# Redesigning a nanobody against a Vibrio chalcone isomerase domain-containing protein

The starting design is a 112-residue nanobody that sits against a chalcone isomerase domain-containing protein from Vibrio. All structures and binding effects described here come from prediction, not laboratory testing.

Target sequence: MLSLTLSPASFASPVASLNPVASLNKVGAGQMDYLFWSIYKAEYYLDSDLDQATLTVEEKLSDDSTRALKIEYLRAIESKALIQATAEQWQQLGYPKSKIDQWVAPLKVIWPNVESGSTLTVKVTSQGASQFYFNNALIGQVQDAQFGQAFLSIWLSEETSEPQLRRQLLGLRK

Starting nanobody: EVQLVESGGGLVQAGGSLRLSCVASGISSSLDNMAWYRQPPGNERDWVATIKDSGTNYADSVKGRFTVSRDNAKNTLYLQMNSLEPEDTATYYCWDITRNIWGQGTLVTVSS

Modelled complex:
């Protein structure tokens, strides 16, 4: 029943999409835990033209560069639960309900259920598009520059509910 | 075992229309999170559209011209392509995202 590994008769993607973070540099990495549960690992990336050692926090957060957050889930989570958690984090950060509703709508289409080992990566381009990759394959986009900033703020805002994870993602401790 | 088979590709003039089908077999439940991809000759594979019960999401290059739909009774995904341009020439693939299963593709050639 689970041997839910993809069937041997299935074709793997005939051509995998490019690794969405291959040309980017990792800034930091951390893990999200809740009580006794390990929920996911996260990695934050910036455009490869920049030397990480010389960047200020403000520069690491700049929308002038392509930014990416790669999340590897450590447990199965339904897409509905991921979306609800995202909406709750936006609410906690003080975004207006009308914006949250606007931003949730495309996620209901884009996001699949995840399993342990699945990755979901957002790549926020310098042009303001947010591209979502599931296991390195592009599965959707949101063409709203405010969405990308708001989505990354869940992890990177000073007001984040997870300040230790924020510091880890920004590489603030050696 | 689930298999996806695309069909409906062929030669069409610029400005024309074509409807692709992707039939799923070996499935015991309805289709869920599905996508269309395309690979232009000599280029990397491009995402075209994603569909779920809640709606559709399209790449900018096809928005307004392509429509994804499905018929769950027939376990079939469709791609209606209108106002075709030569740059739409590609092999089109359907992808069952949930099961991570790809079809073998169907070729669309758009002549100027």
């Amino acid at each position: 029943m689970l041997s839910l590994t993809l069937s041997p008769a299935s074709f793997a993607s005939p051509v995998a999409s490019l690794n969405p973070v291959a040309s980017l540099n990792k800034v930091g990495a951390g893990q999200m835990d809740y009580l006794f549960w390990s929920i996911y690992k996260a990695e934050y990336y910036l455009d490869s033209d920049l030397d990480q050692a010389t960047l200020t926090v403000e520069e690491k957060l700049s929308d002038d560069s392509t930014r990416a957050l790669k999340i590897e889930y450590l447990r199965a989570i339904e897409s509905k639960a991921l979306i609800q958690a995202t909406a709750e984090q936006w609410q906690q950060l003080g975004y207006p309900k009308s914006k949250i509703d606007q931003w949730v709508a495309p996620l209901k289409v884009i996001w699949p259920n995840v399993e342990s080992g699945s990755t979901l990566t957002v790549k926020v381009t310098s042009q303001g598009a947010s591209q979502f990759y599931f296991n390195n394959a592009l599965i959707g986009q949101v063409q709203d520059a405010q969405f990308g900033q708001a989505f990354l703020s869940i992890w990177l805002s000073e007001e984040t509910s997870e300040p230790q994870l924020r510091r880890q993602l920004l590489g603030l401790r050696k | 075992e689930v298999q996806l088979v695309e069909s409906g590709g062929g030669l069409v003039q610029a400005g024309g229309s074509l409807r692709l089908s992707c039939v799923a077999s070996g499935i015991s439940s309805s289709l869920d999170n599905m996508a269309w991809y395309r690979q232009p000759p000599g280029n990397e594979r491009d995402w075209v559209a994603t569909i779920k019960d809640s709606g559709t999401n399209y790449a900018d290059s096809v928005k307004g011209r392509f429509t994804v739909s499905r018929d769950n009774a027939k376990n079939t995904l469709y791609l209606q392509m209108n106002s075709l341009e030569p740059e739409d020439t590609a092999t089109y693939y359907c992808w069952d995202i949930t099961r991570n299963i790809w079809g073998q593709g169907t070729l669309v050639t758009v002549s100027s």

Numbering is sequential along each chain, not by an antibody scheme. The nanobody's Y37, W47, T50, N57, Y58, D60, W95 and I97 line the target's strand region and adjoining loop, from F134 to Q143. Its R45, Y93 and W102 gather around target P14, while K52 and S54 in CDR2 meet the helix bearing target K108 and V109.

## Round 1: G55T

G55 in CDR2 only grazes target V109. Relative to the starting design, the predicted outcome for G55T is a large loss. No reliable binding arrangement emerges, perhaps because threonine, branched close to the backbone, suits this loop poorly. The change is dropped.

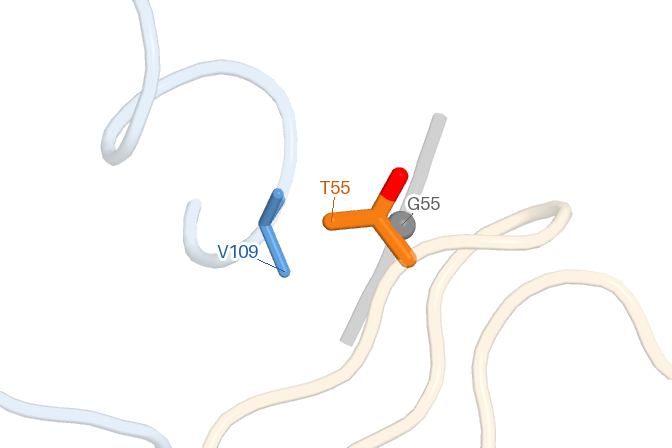
G55T beside target V109, with the old side chain in gray, the new one in orange and target residues in blue. Each close-up shows one of several predicted models, with close polar atoms joined by dashes; some don't hold up in repeat predictions, and the text doesn't count them.

## Round 2: D53E, T98Q and R99K

D53 in CDR2 and T98 and R99 in CDR3 have no consistent target contact. The variant is predicted to bind far more strongly than the starting design, and all three changes are carried forward. Q98 rests against target N113 and hydrogen-bonds to it, backbone included, while E53 and K99 stay free. Glutamine's longer reach plausibly outweighs some packing lost elsewhere, but its contribution is not isolated.

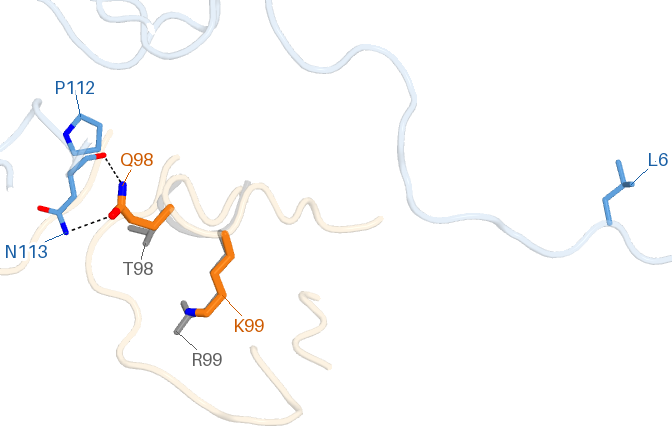
T98Q and R99K with target L6, P112 and N113.

## Round 3: N33R

N33 in CDR1 lightly brushes target P112. N33R, as modeled, appears to enhance binding, and it is kept. Arginine lies along target V109 to W111 and hydrogen-bonds to the backbone of K108, V109 and W111, while the nanobody's K52 gives up its own bond to W111. Helix ends expose backbone carbonyls, which probably suit arginine's long, positively charged hydrogen-bond donor.

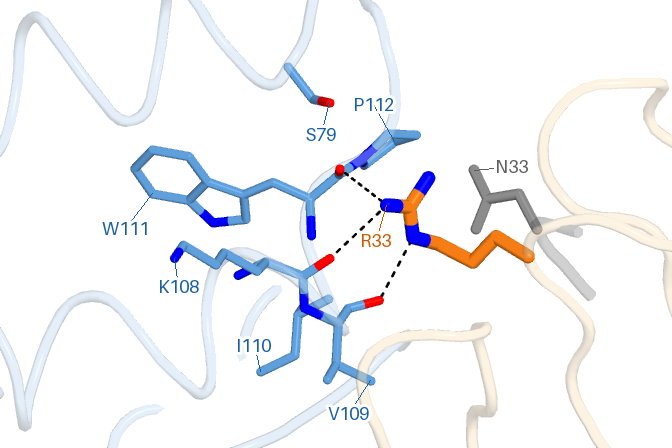
N33R with target S79 and K108 to P112.

## Round 4: K52F

K52 in CDR2 now only skims target K108 and V109. For the K52F variant, predicted binding strength shrinks sharply, so lysine stays. The complex has no dependable structure, suggesting that a rigid ring cannot fit where a flexible chain does.

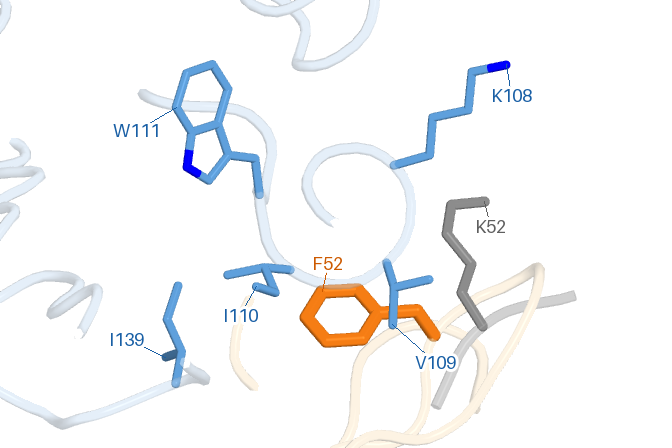
K52F with target K108 to W111 and I139.

## Round 5: G55L

G55 still makes only glancing contact with target V109. The predicted outcome for G55L, against the best design so far, is a gain, and leucine is carried forward. It packs against target K108 and V109, and the nanobody's K52 also settles against V109. Leucine branches farther out than threonine and may cover this nonpolar patch without straining the loop, although threonine was tried in an earlier design.

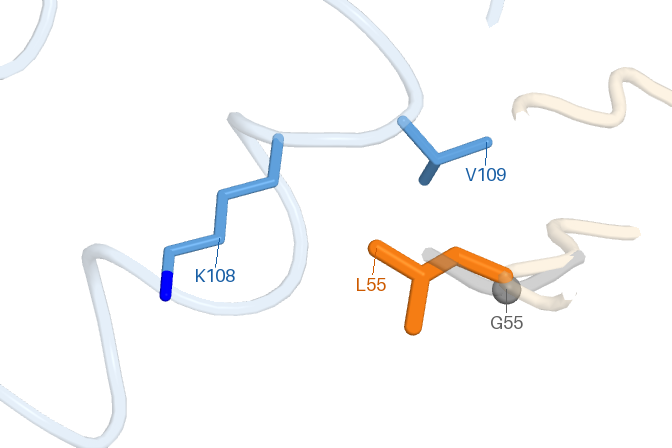
G55L with target K108 and V109.

## Round 6: I51V, Y58V and I97G

In CDR2, I51 grazes target V109 and the backbone of Y58 hydrogen-bonds to target Q141; in CDR3, I97 rests on target F134 and I139. The variant is predicted to bind far less strongly than the best design so far and is discarded. V58 and G97 keep only faint contact, and the nanobody's R33 loses its bonds to the target backbone. Removing nonpolar bulk may loosen the interface, though no single change can be blamed.

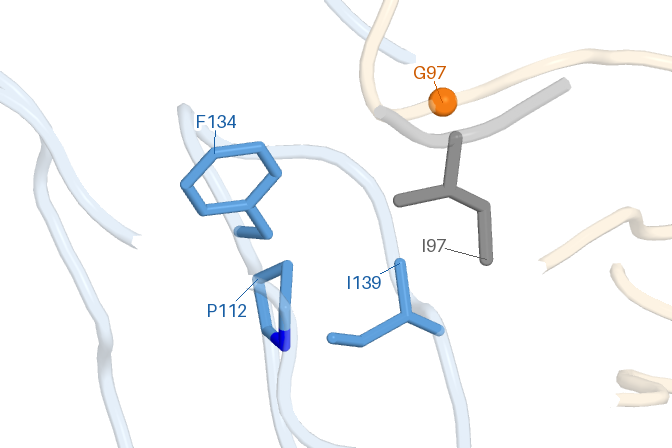
I97G with target P112, F134 and I139.

## Round 7: T50E, I51V and T56R

In CDR2, T50 hydrogen-bonds to the backbone of target I139, while I51 and T56 brush target V109. Modeled together, the changes appear to impair binding severely, and none is kept. No credible complex forms. Burying glutamate's charge beside the strand could be responsible, but the other changes may contribute.

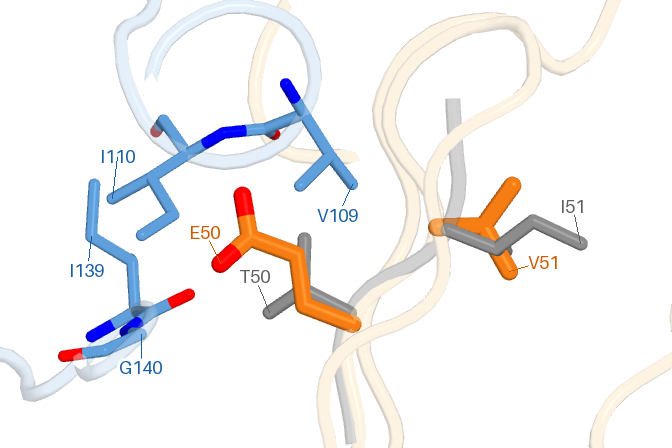
T50E and I51V, laid onto the earlier design's pose, with target V109, I110, I139 and G140.

## Round 8: R33N, Y58L and I97P

R33 bonds to the backbone of target K108, V109 and W111, Y58 bonds to target Q141, and I97 covers target F134 and I139. For this variant, predicted binding strength falls steeply, and it is set aside. L58 preserves its backbone bond, but N33 and P97 hardly reach the target. Their lost contacts probably matter most, and renewed bonds from the nanobody's K52 to target S79 and W111 do not compensate.

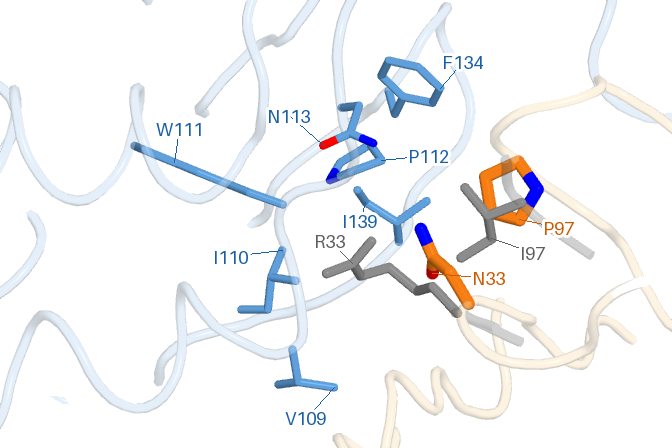
R33N and I97P with target V109 to N113, F134 and I139.

## Round 9: T50Y

T50 hydrogen-bonds to the target strand at I139. The predicted outcome for T50Y is a large loss, so threonine stays. The nanobody finds no convincing placement. Together with the glutamate variant, this suggests a space too tight for larger side chains.

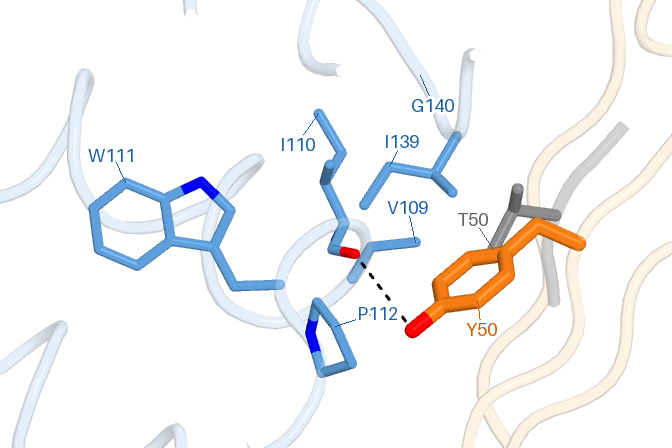
T50Y with target V109 to P112, I139 and G140.

## Round 10: S54D

S54 in CDR2 has had no lasting target contact since round 2. The S54D variant is predicted to bind about as strongly as the best design so far and is not adopted. Aspartate also stays clear of the target, so its charge probably has little to act on.

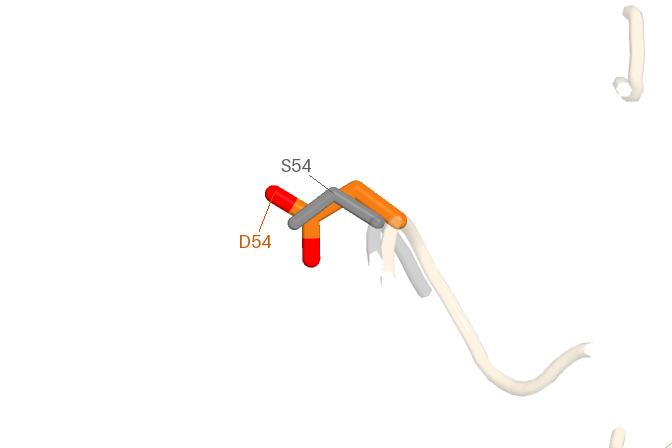
S54D, with no target residue close enough to be drawn.

## Round 11: N57R

N57 in CDR2 lies against target I110 and hydrogen-bonds to the backbone of Q141. N57R, as modeled, appears to impair binding greatly and is dropped. Arginine keeps these contacts and reaches target P106 and V109, but the nanobody's L55, Y58 and D60 lose contacts with target K108, Q141 and Q143, respectively. The extra bulk may push these neighbors out of position.

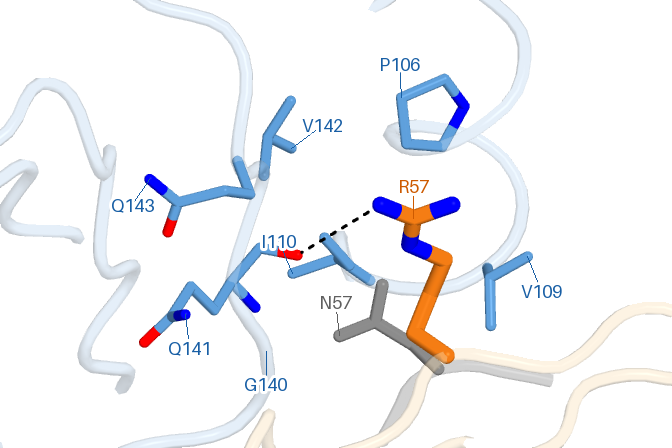
N57R with target P106, V109, I110 and G140 to Q143.

## Round 12: Y58I

Y58 bonds to target Q141 through its own backbone. For the Y58I variant, predicted binding strength holds about level, and tyrosine is retained. Isoleucine makes the same backbone bond, which suggests that the aromatic ring is dispensable.

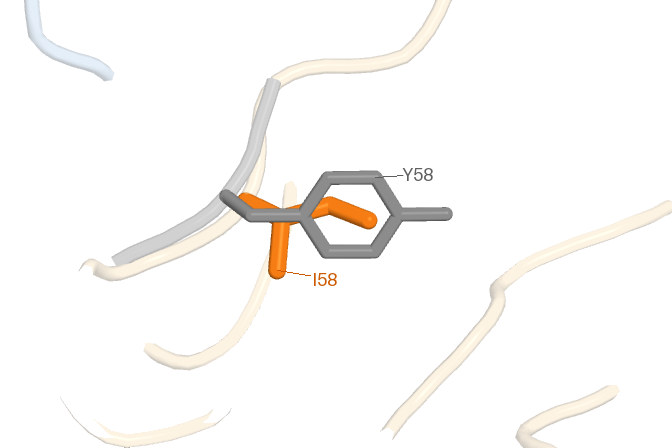
Y58I, with no target residue close enough to be drawn.

## Round 13: I97V

I97 sits against target F134 and I139. The predicted outcome for I97V is essentially a tie, and isoleucine stays. Valine loses I139 but still covers F134. That contact may be sufficient, since glycine and proline both gave it up in variants that fared badly.

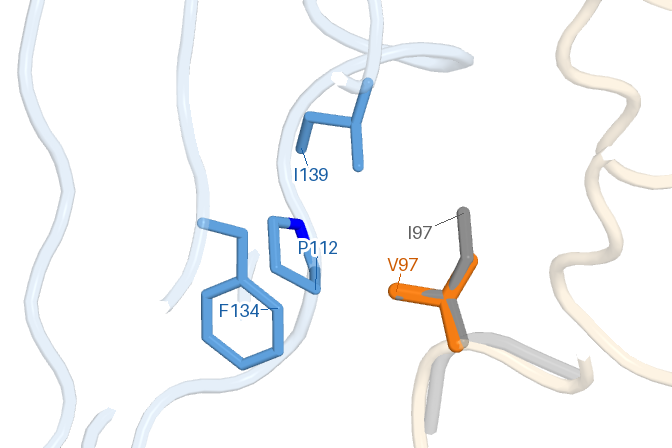
I97V with target P112, F134 and I139.

## Round 14: R33V, Y58L and Q98N

R33 bonds to the target backbone around the helix end, Y58 bonds to target Q141, and Q98 engages target P112 and N113. The variant is predicted to bind less strongly than the best design so far and is discarded. L58 and N98 preserve their predecessors' contacts, whereas V33 touches P112 without any hydrogen bonding. Losing arginine is the likeliest cause, though it is not tested alone here.

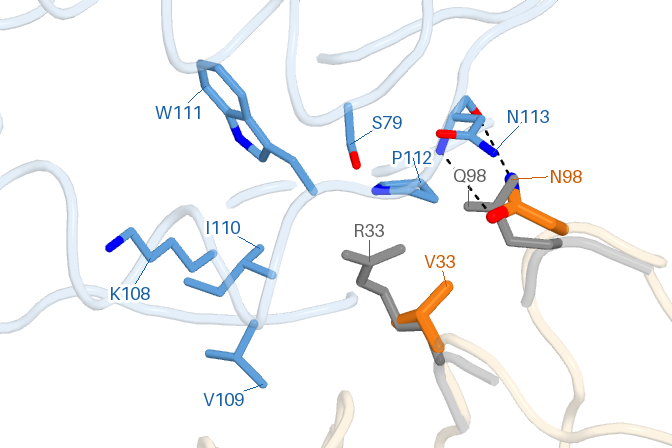
R33V and Q98N with target S79 and K108 to N113.

## Round 15: N57H

N57 bridges target I110 and Q141. N57H, as modeled, appears to weaken binding severely, so asparagine stays. Like arginine, histidine adds contact with target P106 and V109, while the nanobody's L55 loses target K108 and Y58 loses its backbone bond. The repeated pattern suggests that a larger residue here disturbs CDR2.

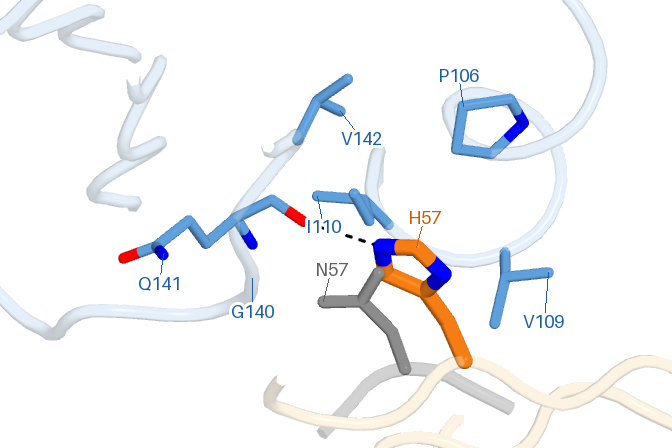
N57H with target P106, V109, I110 and G140 to V142.

## Round 16: S30T, S54D and K99R

S30 in CDR1, S54 in CDR2 and K99 in CDR3 all lack stable target contact. For this variant, predicted binding strength stays much the same, and the changes are not adopted. The replacements also remain off the interface, which probably explains the tolerance.

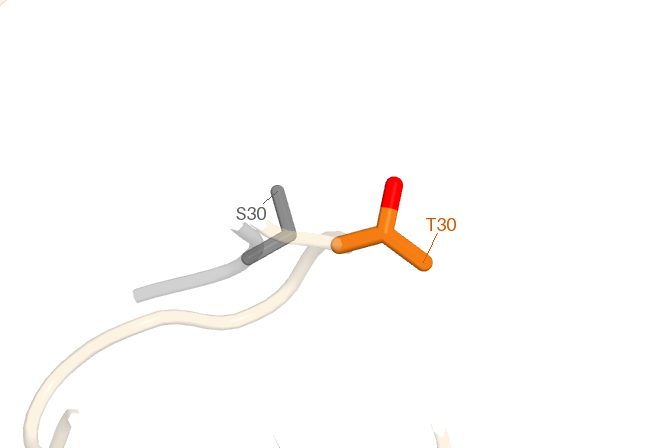
S30T, with no target residue close enough to be drawn.

## Round 17: K52S

K52 rests against target V109. The predicted outcome for K52S is a loss, and lysine is retained. Serine still touches V109, though the nanobody's L55 loses target K108. The contacts explain this only partly; lysine may fill space that serine leaves open, without the rigid bulk of phenylalanine.

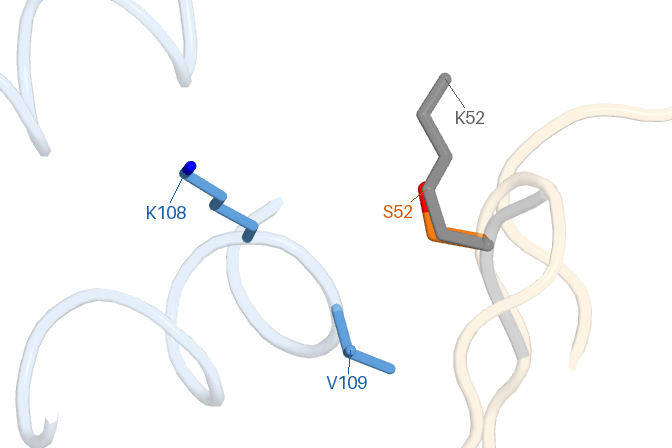
K52S with target K108 and V109.

## The final design and what the target favors

The best design overall comes from round 5 and carries N33R, D53E, G55L, T98Q and R99K. Its interface is predicted with confidence, and its computed binding is far stronger than that of the start.

Final nanobody: EVQLVESGGGLVQAGGSLRLSCVASGISSSLDRMAWYRQPPGNERDWVATIKESLTNYADSVKGRFTVSRDNAKNTLYLQMNSLEPEDTATYYCWDIQKNIWGQGTLVTVSS

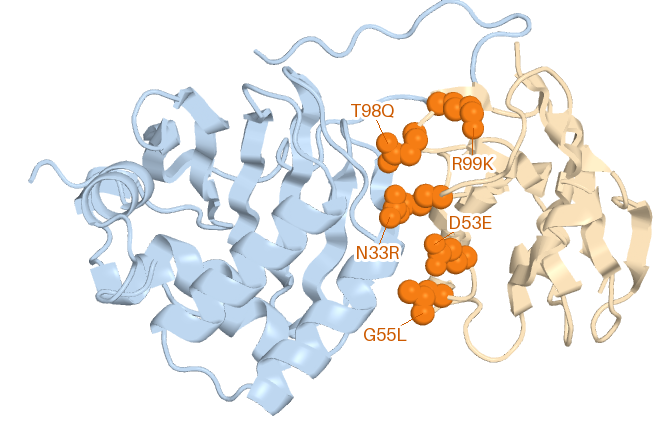
The whole final complex, with the target in pale blue, the nanobody in pale orange and side chains that differ from the start as orange spheres.

The predictions favor a nanobody that grips both the target's helix end and its strand. At the helix, they favor arginine at nanobody position 33 for backbone hydrogen bonds, leucine at 55 for nonpolar cover and flexible lysine at 52. Along the strand, they favor small polar residues at 50 and 57, an intact backbone bond from 58, and isoleucine or valine at 97 against target F134. An amide at 98 suits target N113, although it was never tested alone.

The nanobody's Y37, W47, D60 and W95 also hold the strand region, and R45, Y93 and W102 surround target P14, but none of these was varied. Positions 30, 54 and 99 appear tolerant. The predictions disfavor bulkier residues at 50 and 57, phenylalanine or serine at 52, threonine at 55, and combinations that remove the arginine at 33 or the nonpolar cover at 97.